Engineer: What surface does this minibinder cover on its target, the anti-sigma factor antagonist from a Phycisphaerae bacterium?

The target sequence is: MTKMLQVDEVGGVIEVGFLEKNILDESNIQQVGEELNAAVEGKPTPQLILDFGNVEHLSSAALGILITMNNRVKDVGGKMCLANIRPQIFEIFKITKLDRIFTVHETAKAAREDLN

The 88-residue starting binder is: SRMSVEEIKEKLRELAEENEDDDFDERVIAFMAFLLEVLERIEEGDGDEKSRAEIRDLFEQGFEEIDETGNPELREIFDEVQDAFDSQ

Analyst: It covers a largely helical, hydrophobic patch that includes target Leu63, Ile67, Ile92, Ile95 and Leu98, bordered by polar residues such as His57, Ser60 and Arg100. All structures and binding effects here are computed, and none has been tested experimentally.

Engineer: With the starting binder as our reference, what does Ala30Leu do? The binder's alanine, in helix 2, only grazes target Ser60, Leu63, Gly64 and Ile67.

Analyst: Computed binding goes up, and this design becomes the reference. Leu30 packs against target Leu63, Gly64 and Ile67, probably filling space beside the glycine. The pose also shifts: binder Lys9 gains a salt bridge to target Glu91, while binder Glu37 lets go of target His57.

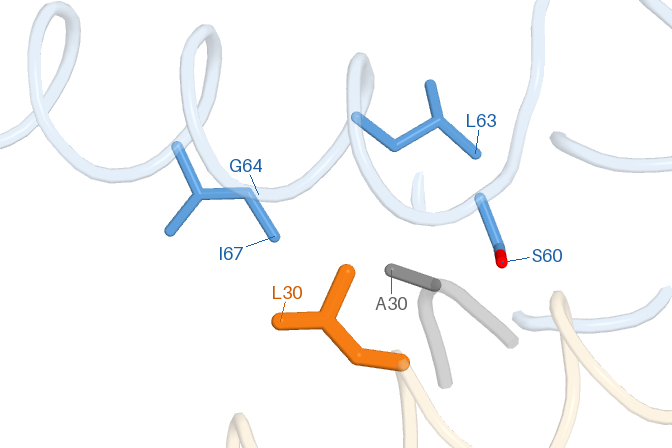
Ala30Leu is shown with the old side chain in gray, the new one in orange, and target Ser60, Leu63, Gly64 and Ile67 in blue. Only one of the repeated predictions is pictured each time, with dashes for its possible hydrogen bonds; some don't hold up in repeat predictions, and the text doesn't count them.

Engineer: What about Glu37Phe with Glu40Ile, both in helix 2? Glu37 now hydrogen-bonds to target Ser60 and rests on Ser59, while Glu40 brushes target His57.

Analyst: The pair is expected to enhance affinity, and both join the reference. Phe37 lies against target Leu58, Ser59, Leu63, Ile89 and Ile92, and Ile40 against target Gln88 and Ile92. Nonpolar side chains likely suit this greasy area better than carboxylates, though neither mutation can be credited alone.

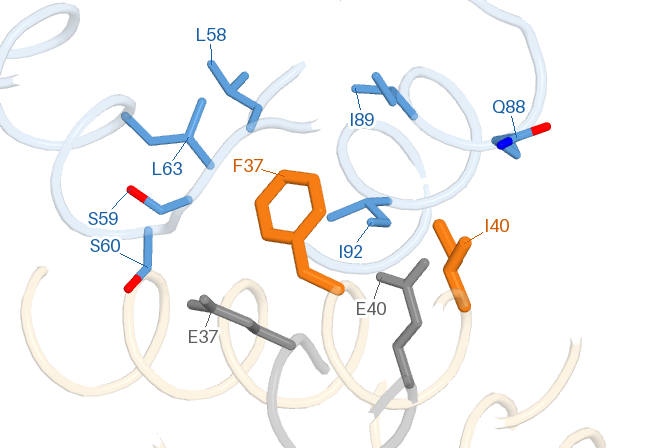
Glu37Phe and Glu40Ile appear with target Leu58, Ser59, Ser60, Leu63, Gln88, Ile89 and Ile92.

Engineer: And Phe34Leu, where the helix 2 ring just reaches target Ser60?

Analyst: It is predicted to diminish binding, so Phe34 stays. Leucine touches target Ser60 just as lightly, and binder Glu44 gains contact with target His57. These contacts don't explain the decline.

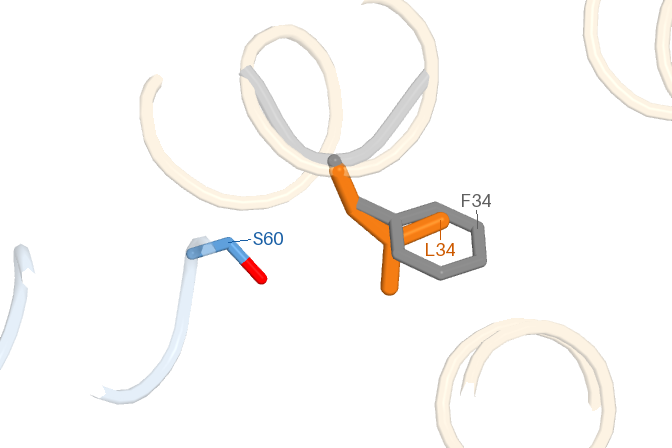
Phe34Leu is shown beside target Ser60.

Engineer: How does Phe59Leu fare? That helix 3 residue has no steady contact with the target.

Analyst: This design is more likely to bind, by the model, and becomes the reference. Leu59 makes no lasting target contact either, so the cause is unclear, though packing within the binder may play a part.

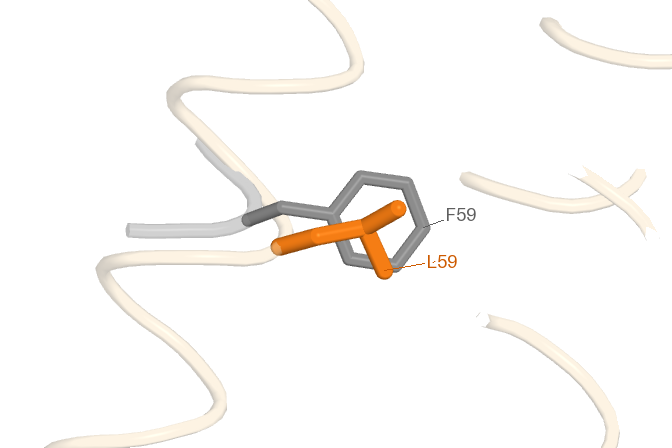
Phe59Leu is shown with no target residue close enough to draw.

Engineer: Suppose helix 2 takes Glu26Asn, Leu36Asn and Phe37Leu. Glu26 rests on target Ile67, Leu36 on target Ile92 and Ile95, and Phe37 on target Leu58, Ser59, Ser60, Leu63 and Ile92.

Analyst: Computed binding goes down sharply, and the reference stands. No reliable pose emerges. Placing polar Asn36 against two target isoleucines is a plausible cause, but the mutations aren't separated.

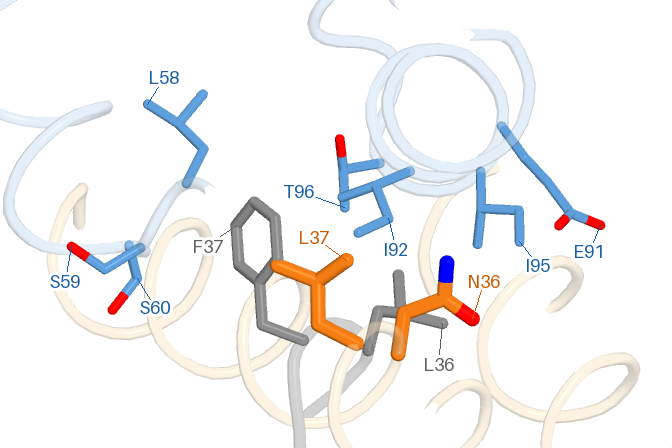
Phe37Leu and Leu36Asn are laid onto the earlier design's pose, near target Leu58, Ser60, Ile92 and Ile95.

Engineer: What of Lys11Arg, Phe37Ile and Phe63Arg? Phe37 covers that same patch, while binder Lys11 in helix 1 and Phe63 in helix 3 have no regular target partner.

Analyst: The combination is predicted to be tolerated, without displacing the reference. Ile37 keeps only target Ser59 and Ile92, suggesting that a smaller hydrophobic side chain can serve here.

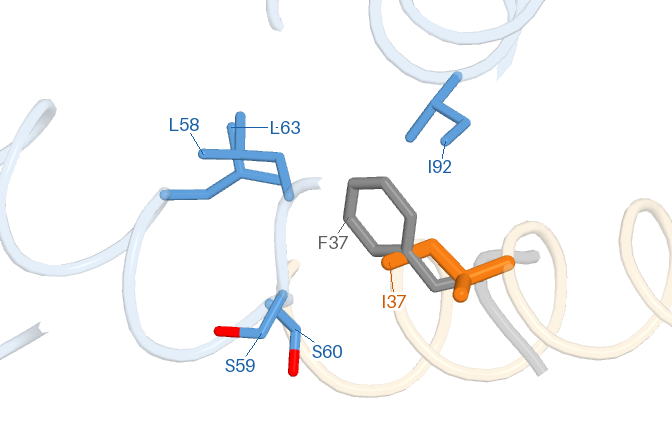
Phe37Ile appears with target Leu58, Ser59, Ser60, Leu63 and Ile92.

Engineer: And Glu17Leu with Arg41Ser? Glu17 in helix 1 skims target Lys97, and Arg41 in helix 2 skims target Leu24.

Analyst: Together they are expected to reduce affinity greatly, and neither is kept. The binder can't be placed with confidence. Such faint original contacts don't account for this, although the two charges might support the binder's fold or its long-range electrostatics.

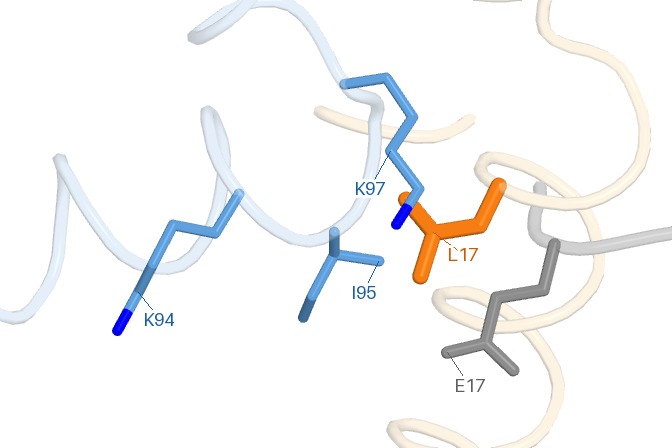
Glu17Leu is laid onto the earlier design's pose, beside target Lys94, Ile95 and Lys97.

Engineer: What happens when Ala16Gln accompanies Phe37Ile? Ala16 in helix 1 sits against target Lys97, and Phe37 spans its patch around target Leu58 and Ile92.

Analyst: Computed binding holds level, so the reference is unchanged. Gln16 touches target Thr96 and Lys97 and hydrogen-bonds to the Thr96 backbone, while Ile37 meets target Ser59, Ser60 and Ile92. Binder Glu20 stops packing against target Arg100, so gains and losses may cancel.

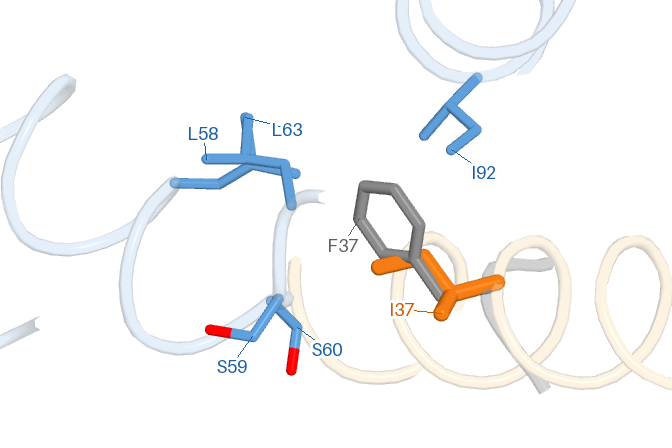
Phe37Ile is drawn among target Leu58, Ser59, Ser60, Leu63 and Ile92.

Engineer: How about Arg27Pro, at a helix 2 position without a stable target contact?

Analyst: It is predicted to be neutral and isn't adopted. Pro27 doesn't engage the target either. Proline often disrupts helices, but this site is near the helix's start, where it is probably easier to accommodate.

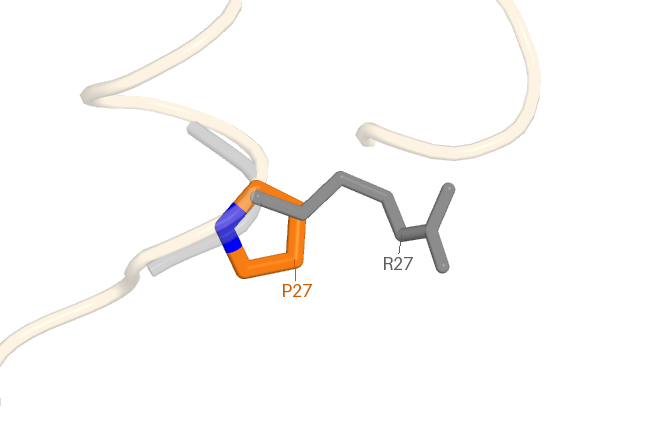
Arg27Pro is shown with no target residue within drawing range.

Engineer: What does Leu30Lys do? In the reference, this leucine lies against target Leu63 and Gly64.

Analyst: It is predicted to be severely damaging, so Leu30 remains. Lysine still reaches target Leu63, Gly64 and Ile67, but burying its charge on nonpolar surface likely costs a great deal. The salt bridge from binder Lys9 to target Glu91 also disappears.

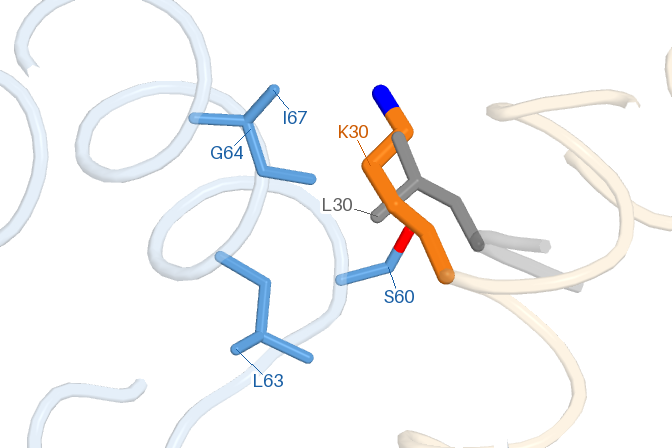
Leu30Lys appears with target Ser60, Leu63, Gly64 and Ile67.

Engineer: And Val5Ile in helix 1 with Glu64Val in helix 3? Neither original residue consistently touches the target.

Analyst: Expected affinity is about the same, and the reference stays. The new side chains also remain off the interface, which presumably explains it.

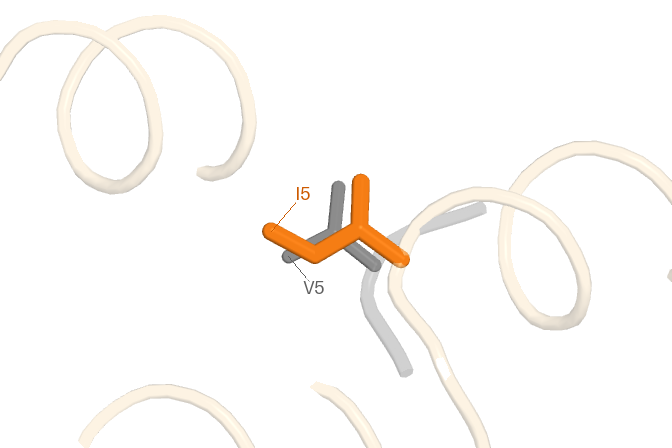
Val5Ile is shown with no target residue near enough to include.

Engineer: What about Phe34His, Asp57Lys and Phe78Leu? Phe34 grazes target Ser60, while binder Asp57 in helix 3 and Phe78 in helix 4 have no steady target contact.

Analyst: This design is predicted to boost binding, and all three mutations enter the reference. His34 still only grazes target Ser60, and the other two gain no target partner. The contacts reveal neither the reason nor which mutation matters.

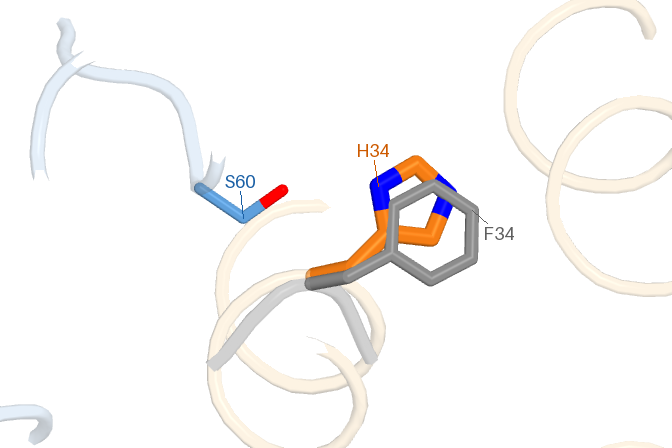
Phe34His is shown next to target Ser60.

Engineer: Consider Leu12Lys, Leu36Gln and Phe37Trp. Leu12 in helix 1 brushes target Ile95, Leu36 rests on target Ile92 and Ile95, and Phe37 covers the patch around target Leu58 and Leu63.

Analyst: By the model, this design is far less likely to bind, and it is set aside. Its placement is uncertain. As with Asn36, a polar side chain may suit the target isoleucines poorly, but tryptophan's bulk or lysine's charge could also be responsible.

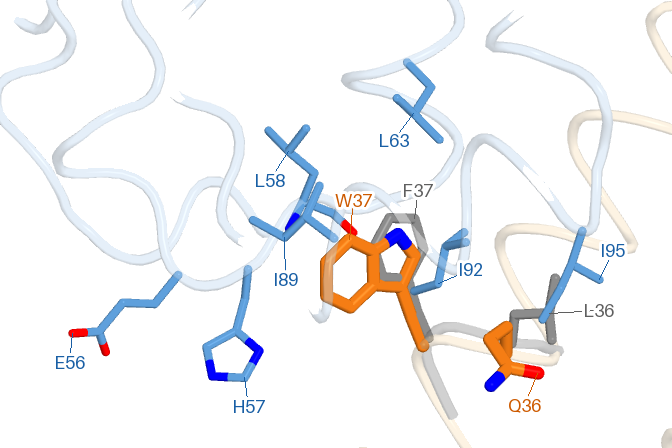
Phe37Trp and Leu36Gln appear with target residues including Leu58, Leu63, Ile89, Ile92 and Ile95.

Engineer: What does Glu20Asp do? The helix 1 glutamate forms a salt bridge with target Arg100.

Analyst: It is predicted to be tolerated, and the reference keeps Glu20. Aspartate makes the same salt bridge, so side-chain length seems to matter little between these two acids.

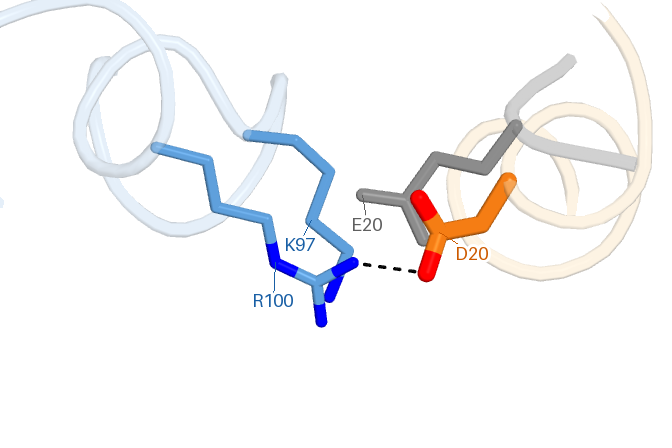
Glu20Asp is shown with target Lys97 and Arg100.

Engineer: And Phe24Leu, in a binder loop? That phenylalanine has no persistent target contact in the reference.

Analyst: Computed binding hardly moves, so Phe24 stays. The leucine finds no steady partner either. Binder Glu17 gains a salt bridge to target Lys97, apparently with little net benefit.

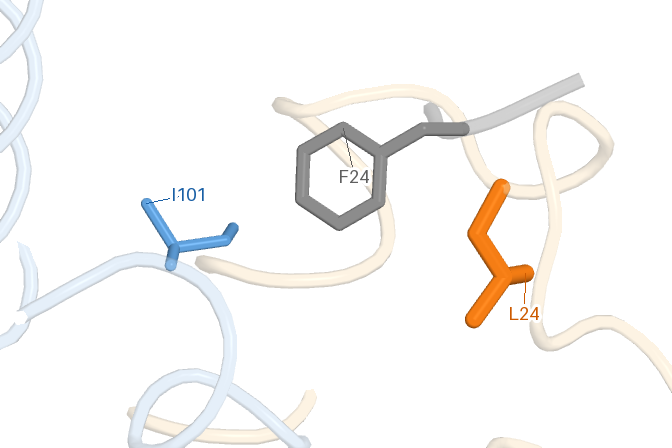
Phe24Leu appears near target Ile101.

Engineer: How does Glu54Arg fare, at a helix 3 position that doesn't engage the target?

Analyst: The design is about as likely to bind, by the model, and isn't carried forward. Arg54 just reaches target Leu24, probably too lightly to matter.

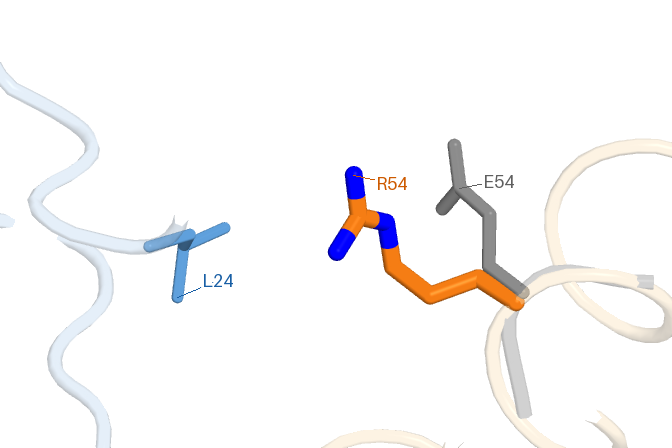
Glu54Arg is drawn beside target Leu24.

Engineer: What of Glu20Tyr, Ala33Arg and Arg41Lys? Glu20 pairs with target Arg100. In helix 2, Ala33 lightly touches target Ser60, Leu63, Ile92 and Thr96, and Arg41 skims target Leu24 and His57.

Analyst: They are predicted to diminish binding greatly, leaving the reference in place. No dependable binding arrangement is found. Ala33 faces the middle of the patch, where arginine may not fit, and tyrosine can't form the salt bridge, but no single cause is isolated.

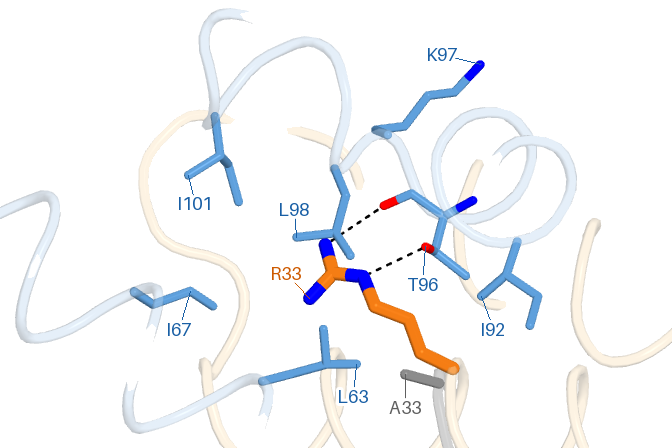
Ala33Arg appears with target residues including Leu63, Ile67, Ile92, Thr96 and Leu98.

Engineer: And Arg41Phe with Gln61Lys? Arg41 has those light contacts with target Leu24 and His57, while Gln61 in helix 3 has no steady ones.

Analyst: The pair is expected to reduce affinity and is dropped. Phe41 packs against target Leu24 and His57, binder Phe37 adds target Ile89, and binder Glu44 pairs with target Arg86, so the new contacts don't explain the loss. Every design replacing Arg41 fares worse, though always with other mutations present.

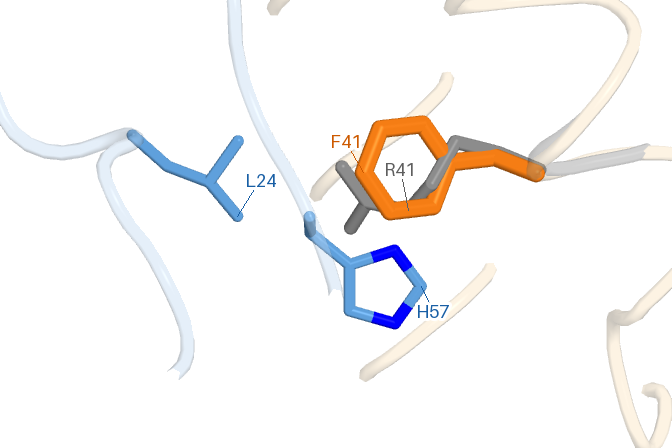
Arg41Phe is shown with target Leu24 and His57.

Engineer: Which design comes out best overall?

Analyst: The one carrying Ala30Leu, Phe34His, Glu37Phe, Glu40Ile, Asp57Lys, Phe59Leu and Phe78Leu. Its computed binding is far better than the starting binder's, and its interface is predicted with confidence.

Its sequence is: SRMSVEEIKEKLRELAEENEDDDFDERVILFMAHLLFVLIRIEEGDGDEKSRAEIRKLLEQGFEEIDETGNPELREILDEVQDAFDSQ

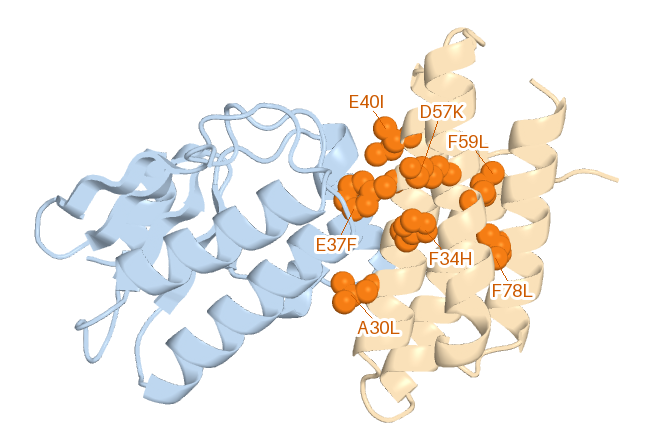
The whole final complex shows the target in pale blue and the binder in pale orange, with side chains that differ from the start as orange spheres.

Engineer: So what does this target want from a binder?

Analyst: The predictions favor a hydrophobic face on binder helix 2. Ile29 meets target Leu98, Leu30 covers target Leu63 and Gly64, Leu36 meets target Ile92 and Ile95, and Ile40 meets target Gln88 and Ile92. Binder position 37 suits phenylalanine, against target Leu58, Leu63 and Ile92, with isoleucine apparently tolerated.

Around that core, the favored design has complementary polar residues: Lys9 for target Glu91, either acid at position 20 for target Arg100, and Glu44 hydrogen-bonding to target His57.

The predictions argue directly against lysine at binder position 30 and leucine at 34. Less certainly, because those mutations come in groups, they discourage polar residues at 36, a bulky charged residue at 33, and replacing Arg41.